Nanobody design against a Streptomyces RelE family toxin

Target sequence: MASTPRFTTTAQSALHALSPDVLQRYWTEIQSIAADPYGKGRPLRGIEDPYDRVLSFGDGWIRYSVRPLEEPEVLITDLDWYTL

Starting nanobody sequence: QVQLQESGGGLVQAGGSLTLSCAVSGLPSSIKNMGWFRQAPGKEREFVAAISRIVGKIYYTDSVKGRFTISRDNAKNTVFLQMNSLKPEDTAVYYCAARESPRSTDITKLEAVSYWGQGTQVTVSS

The two are predicted to dock like this:
């Protein structure tokens, strides 16, 4: 189990721009990352860097980093959501 | 200093093919996707295709699906639009575009584009 996730300024700005329904979905996905930081998402740049990760879902994604501590620390670094 | 430079436009017969390129320099990390818009004479600029920068998700407007392919070469910071089975109605100035918007927004909206290229003319003759 990870500690409470932290957010970069970039990630905070992105969250504040989301509509309420999309934001609720993002909080659910962020909680799932915190509950299982290495089991969720995938390494963004491949298996050689397991710490810079991305979780994709529907039309959105979350980028996060995991510090490999006894209690892993999660930093949400960026996110976006698009519809066509 | 963000610079988007299109190339590859020209005159082609209906049914022909062209590949557009967009050379990109100075792109800030805040850019979330890149893509192409086009503007025919007397019409509004319209969305054609986009590719998300982080996850590589691809989007097309309906009228080009199956005919156009967007791709990128991260090593050269270049975005491509392969246009096949061209029709006269594809005639337009094609603009490379880059977006920073982190919001849940309609990807086709012009107001969310942060940077535009100068455009390259594509003319499809019958």
């Amino acid at each position: 189990m990870a500690s409470t996730p932290r957010f970069t300024t970039t990630a905070q700005s992105a969250l504040h721009a989301l509509s309420p329904d999309v934001l609720q979905r993002y909080w659910t996905e962020i909680q799932s990352i915190a509950a299982d930081p290495y089991g969720k998402g995938r390494p963004l740049r491949g298996i050689e860097d397991p710490y810079d990760r991305v979780l994709s879902f529907g039309d959105g994604w979350i980028r996060y980093s995991v510090r490999p501590l006894e209690e892993p620390e999660v930093l949400i670094t960026d996110l976006d959501w698009y519809t066509l | 200093q963000v610079q988007l430079q299109e190339s590859g436009g020209g005159l082609v017969q209906a049914g022909g093919s062209l590949t557009l390129s967009c050379a990109v320099s100075g792109l800030p990390s805040s850019i979330k996707n890149m893509g192409w818009f086009r503007q025919a004479p007397g019409k509004e600029r319209e969305f054609v295709a986009a590719i998300s920068r982080i996850v590589g998700k691809i989007y097309y407007t309906d009228s080009v699906k199956g005919r156009f392919t967007i791709s990128r070469d991260n090593a050269k910071n270049t975005v491509f639009l392969q246009m096949n089975s061209l029709k006269p109605e594809d005639t337009a100035v094609y603009y490379c575009a880059a977006r920073e918007s982190p919001r849940s927004t309609d990807i086709t909206k012009l107001e969310a584009v942060s940077y535009w290229g100068q455009g390259t003319q594509v003319t499809v003759s019958s």

The target is a RelE family toxin from a type II toxin-antitoxin system. The site takes in helix residues T10, S13, A14 and A17, strand residues V54, S56, W61, R63 and D78 to W81, and loop residues R42, L44, G58, D59 and Y82 to L84.

All structures and binding effects here are predicted by computation, not measured in a laboratory. Numbering runs sequentially along each chain, without an antibody scheme. Every edit is in the 126-residue nanobody, and each mutant is built from and compared with the reference, the best design so far. The first reference is the starting nanobody, which the model cannot place reliably on the target.

1. What do I54L in CDR2 and T105V in CDR3 do? Result: the mutant is a poorer predicted binder, and both edits are dropped. One moves a side-chain branch, and the other replaces a hydroxyl with a methyl. Neither design has a dependable pose, so contacts cannot explain the decline.

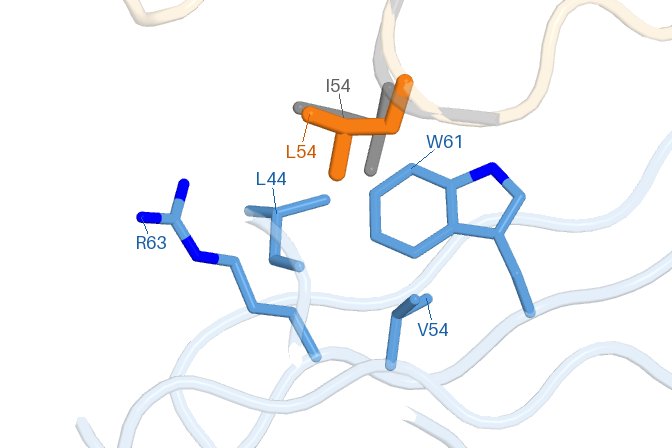
I54L near target L44, V54, W61 and R63, with the old side chain gray, the new one orange and target residues blue. Each close-up shows one of several predicted models, with close polar atoms joined by dashes; the discussion ignores those that don't recur across predictions.

2. How does CDR3 respond to S101D and P102L? Result: the modelled interaction gets weaker, and the reference stays. The loop gains a negative charge and loses proline's backbone restraint, but the placement remains too uncertain to blame either change.

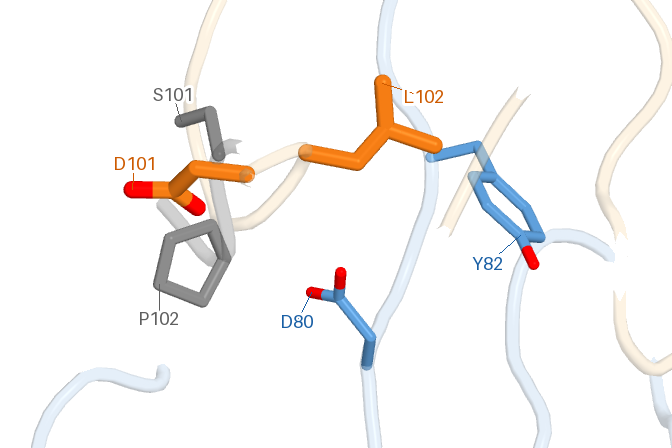
S101D and P102L near target D80 and Y82, with the old binder laid onto the new pose.

3. What follows from Y59M in CDR2 and R99G in CDR3? Result: the pair is predicted to diminish binding and is discarded. An aromatic ring and a positive charge disappear together, with no trustworthy pose to show which matters.

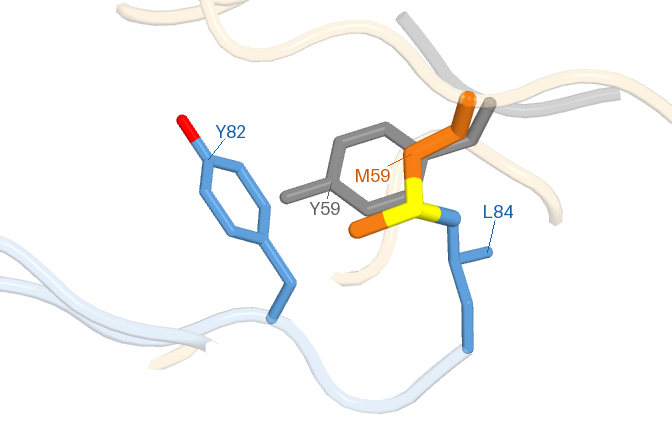
Y59M near target Y82 and L84.

4. What is the effect of I107L and T108V in CDR3? Result: predicted binding is about the same, so the reference stays. Both edits roughly preserve side-chain size, and the nanobody still has no settled position.

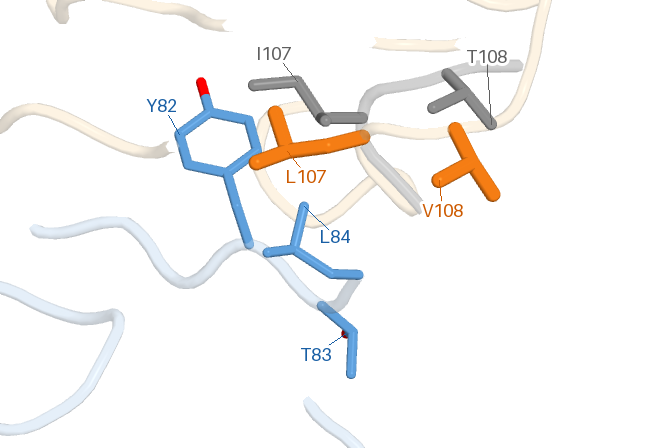
I107L and T108V near target Y82, T83 and L84.

5. What happens with K32R in CDR1, V55I in CDR2 and S104G in CDR3? Result: the modelled interaction gets stronger, and this mutant becomes the reference. A credible pose appears. Binder R32 forms salt bridges with target D78 and D80, a pair that suits arginine's broad, charged tip. Binder I55 lies against target L44, V54 and W61, and its backbone hydrogen-bonds to target R42. Binder G104 makes a backbone-to-backbone hydrogen bond with target W81, an approach that glycine may ease. The three edits share the credit.

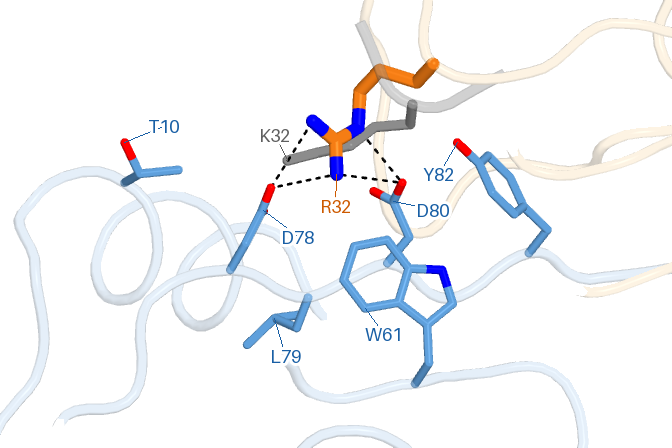
K32R near target T10, W61, D78, L79, D80 and Y82.

6. How does the mutant with R32K in CDR1, K57S in CDR2 and D106E in CDR3 fare? Result: it is less likely to bind, by the model, and is set aside. The pose becomes uncertain again. Lysine keeps the charge of binder R32 but may span target D78 and D80 less well. Serine also lacks the reach of binder K57, which hydrogen-bonds to target S56 and the G58 backbone in the reference. Binder D106 bonds to target T83 through its backbone, so glutamate's effect is harder to read.

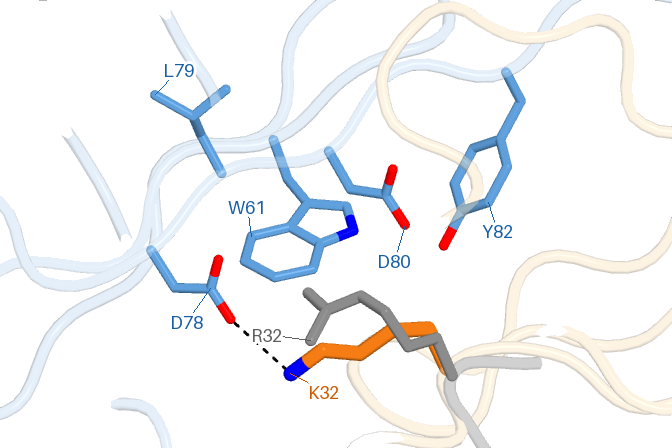
R32K near target W61, D78, L79, D80 and Y82.

7. What about R32Y in CDR1 with T105Q in CDR3? Result: the modelled interaction weakens, and neither edit is kept. No reliable pose remains. Tyrosine cannot replace arginine's salt bridges to target D78 and D80, a plausible cause. Glutamine could also disturb the backbone pairing of binder position 105 with target T83.

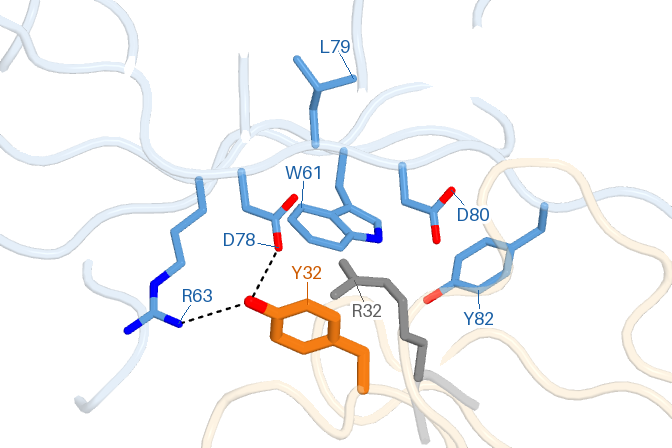
R32Y near target W61, R63, D78, L79, D80 and Y82.

8. What do I54L and K57R in CDR2 do alongside R103Y in CDR3? Result: they make a poorer predicted binder, and the reference holds. In the reference, binder I54 only grazes the target, K57 rests on target D59, G60 and W61, and binder R103 forms salt bridges with target D78 and D80. Tyrosine gives up that charge while both CDR2 side chains change shape. The mutant cannot be placed with confidence, so the cause is unresolved.

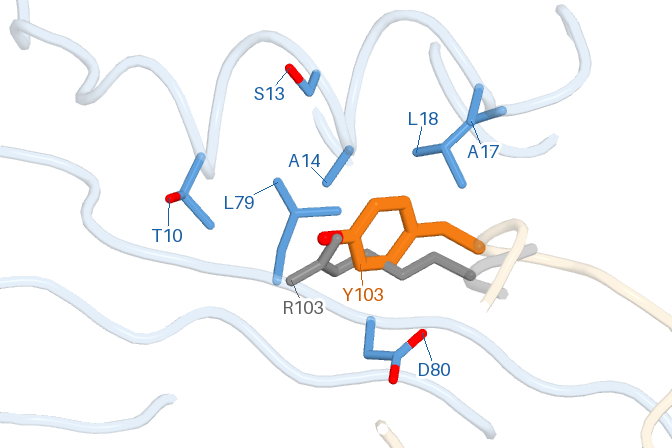
R103Y near target T10, S13, A14, A17, L18, L79 and D80.

9. How do N33R in CDR1 and G104T in CDR3 affect the design? Result: they are predicted to diminish binding and are dropped. The pose is no longer dependable. Arginine is much longer than binder N33, which hydrogen-bonds to target Y82 in the reference. Threonine adds a branched side chain where binder G104 meets the backbone of target W81. Either could crowd the interface.

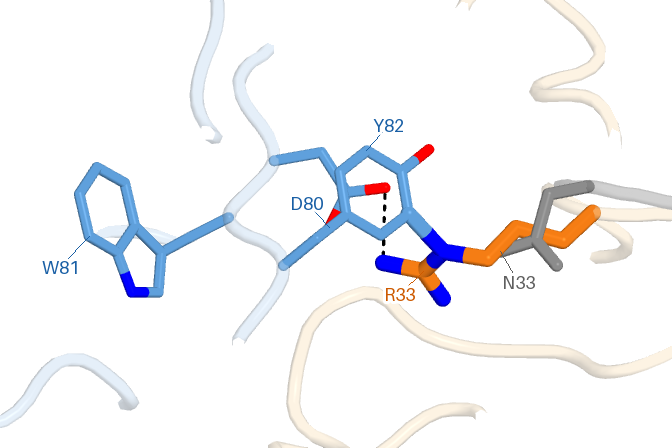
N33R near target D80, W81 and Y82.

10. What comes of I55W and Y59V in CDR2 with T108R in CDR3? Result: the mutant is less likely to bind, by the model, and the reference stays. Its placement is uncertain. Tryptophan may be too bulky beside target L44, V54 and W61. Valine lacks the ring and hydroxyl with which binder Y59 meets target D59 and Y82, and arginine brings a charge to a position that touches the nonpolar target L84.

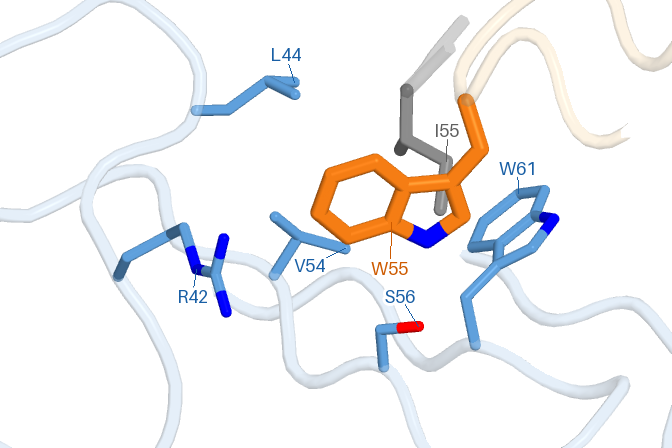
I55W near target R42, L44, V54, S56 and W61.

11. How does S52V in CDR2 combine with R103Y in CDR3? Result: the mutant is a better predicted binder and becomes the reference. Binder S52 only brushed target W61, whereas V52 packs against target Y82. Binder Y103 gives up arginine's salt bridges but spreads over target S13, A14 and A17, small helix residues that leave room for a ring, and still touches D80. Binder I54 settles against target L44 and R63, although binder I55 leaves target L44 and V54 and binder N33 loses its hydrogen bond. R103Y also appears in mutant 8, so its value seems to depend on the accompanying edits.

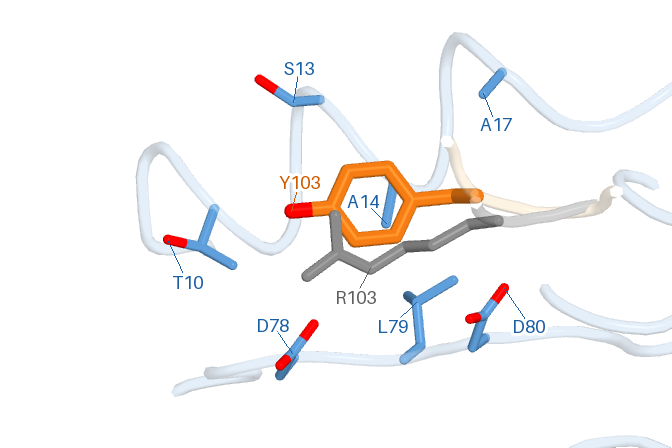
R103Y near target T10, S13, A14, A17, D78, L79 and D80.

12. What happens when CDR3 takes G104R and T105V? Result: the modelled interaction gets weaker, and both edits are discarded. Binder G104's backbone hydrogen bond to target D80 disappears, and arginine merely skims target A17. Binder position 105 touches only lightly before and after. Binder Y103 leaves target S13 and binder D106 loses its bond to target T83, despite gains at binder I54 and a new Y103 bond to target D78. Together with mutant 9, this suggests little room for a side chain at 104.

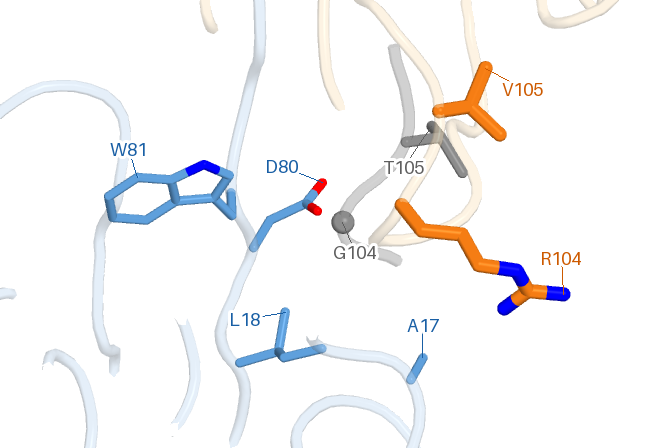
G104R and T105V near target A17, L18, D80 and W81.

13. What is the effect of I55V in CDR2 and I107L in CDR3? Result: the pair is predicted to boost binding and is carried forward. Valine, the starting residue at 55, keeps the contacts with target S56 and W61 and adds target V54, perhaps because the smaller group seats more closely. Binder L107, like isoleucine, lies against target Y82 and L84 and pairs with the T83 backbone. The visible change is at 55, but neither edit is tested alone.

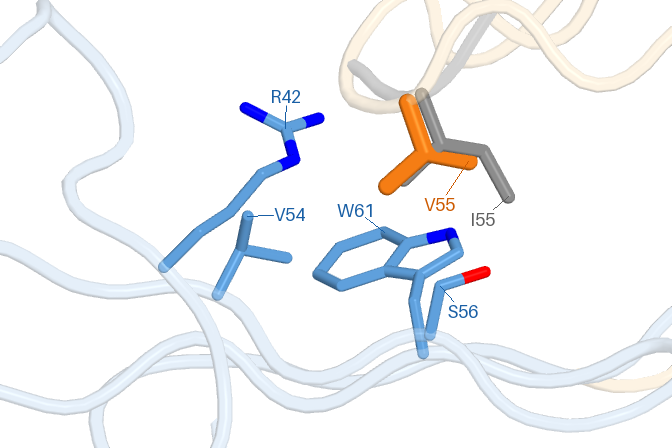
I55V near target R42, V54, S56 and W61.

14. How does the design respond to Y59H in CDR2 and S101K in CDR3? Result: the modelled interaction gets much weaker, and the reference stands. Histidine still touches target Y82 and L84 but loses tyrosine's hydrogen bond and packing with target D59, probably for lack of reach. Binder K101 finds no lasting partner, where serine lightly touched target D80. The binder's framework residue F47 also leaves target L84, and a new salt bridge from binder R99 to target D80 does not compensate.

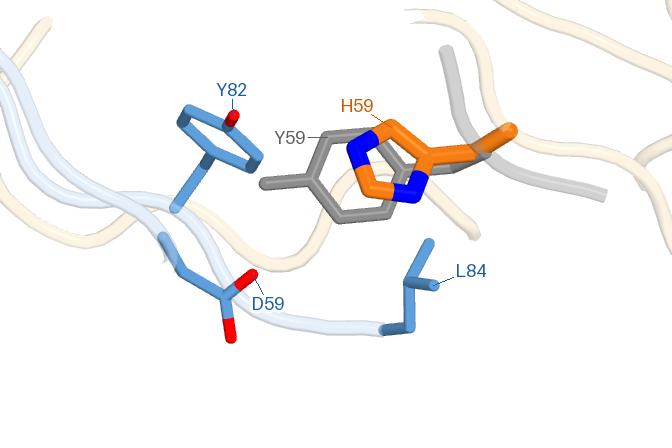
Y59H near target D59, Y82 and L84.

15. What do P102R and T108S in CDR3 bring? Result: the mutant is more likely to bind, by the model, and takes over as the reference. Proline had no steady contact, while binder R102 forms a salt bridge with target D78, adding positive charge at the acidic patch. Binder Y103 also gains contact with target W81. Binder S108 and L107 both ease away from target L84, so the salt bridge is the likelier source of the gain.

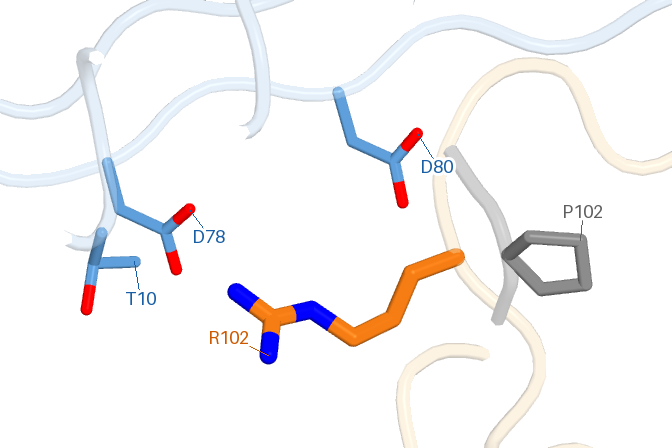
P102R near target T10, D78 and D80.

16. What follows from V52W and K57R in CDR2 with S108F in CDR3? Result: the mutant is a far poorer predicted binder and is discarded. The model can no longer place it reliably. All three side chains grow. Tryptophan may not fit where binder V52 meets target Y82, while binder K57 and S108 have only glancing contacts in the reference. Crowding is plausible, but its location is unknown.

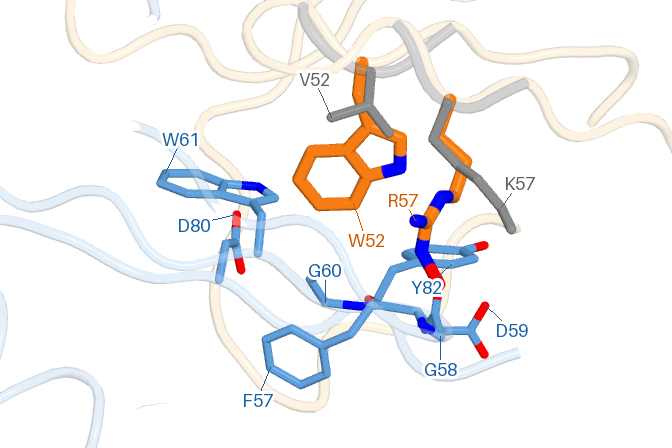
V52W and K57R near target F57, G58, D59, G60, W61, D80 and Y82.

17. What about R32T in CDR1 and T105G in CDR3? Result: they are predicted to diminish binding sharply, and the reference stays. Short, neutral threonine loses arginine's salt bridges to target D78 and D80 and its contact with target W61, and just grazes target Y82. Binder G105 keeps the backbone bond to target T83 and takes over G104's bond to target W81, but no longer packs against Y82. Lysine, tyrosine and threonine at 32 all appear in weaker predicted binders, which suggests that both arginine's charge and its shape matter.

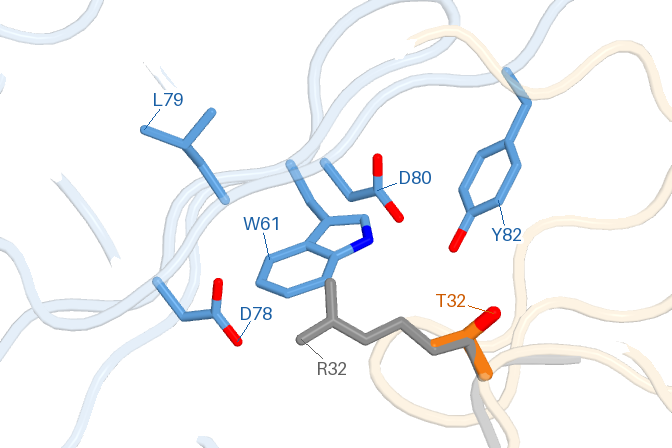
R32T near target W61, D78, L79, D80 and Y82.

18. How do N33Q in CDR1 and Y59F in CDR2 fare? Result: the modelled interaction is weaker, and neither edit is kept. Glutamine makes fuller contact with target Y82 than asparagine does, while binder T105 loses its contact there. Phenylalanine still touches target D59 and shifts from target L84 to Y82, but has no hydroxyl to bond with D59. As with histidine in mutant 14, losing that bond is a plausible cost.

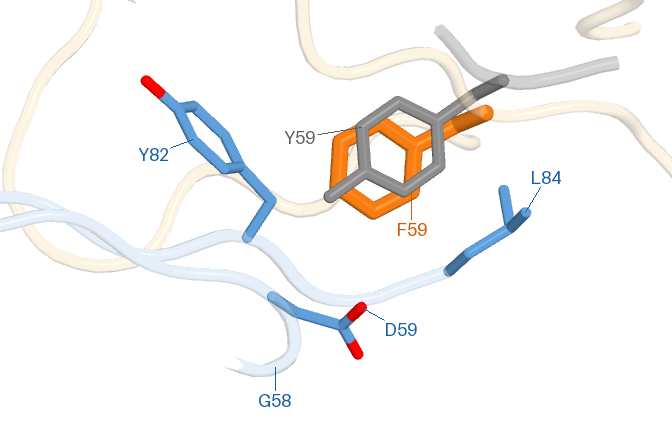
Y59F near target G58, D59, Y82 and L84.

The best design overall is mutant 15, a far better predicted binder than the start, with a confidently modelled interface. It carries K32R, S52V, P102R, R103Y, S104G, I107L and T108S, with position 55 back at valine.

Final sequence: QVQLQESGGGLVQAGGSLTLSCAVSGLPSSIRNMGWFRQAPGKEREFVAAIVRIVGKIYYTDSVKGRFTISRDNAKNTVFLQMNSLKPEDTAVYYCAARESRYGTDLSKLEAVSYWGQGTQVTVSS

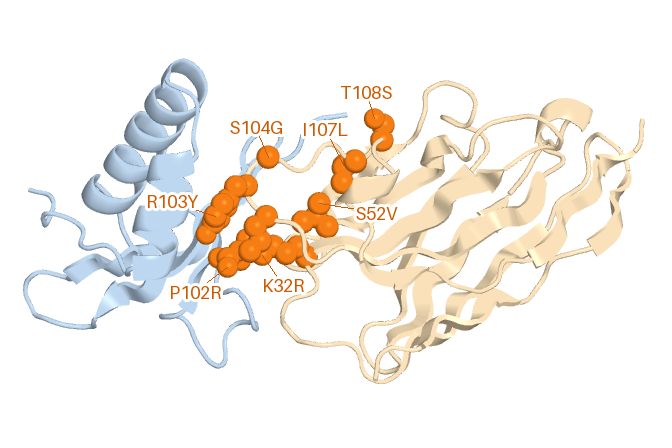
The whole final complex, with the target pale blue, the binder pale orange and side chains that differ from the start as orange spheres.

What does this target want from a binder? The predictions favor arginine against its acidic pair, with binder R32 bridging target D78 and D80 and binder R102 joining at D78. They favor a ring at binder 103 over the target's helix, glycine at 104, and a CDR3 backbone that hydrogen-bonds to target D80, W81 and T83.

Elsewhere they favor modest nonpolar side chains: binder I54 and V55 around target V54 and W61, and binder V52 and L107, helped by T105, against target Y82. Binder Y59 supplies a hydroxyl for target D59 and, with binder F47, covers target L84.

The predictions argue against replacing binder R32 or Y59, adding a side chain at 104, or putting tryptophan at 52 or 55. Every mutant combines edits, so these preferences are inferences, best supported at 32, 59 and 104, where several replacements point the same way.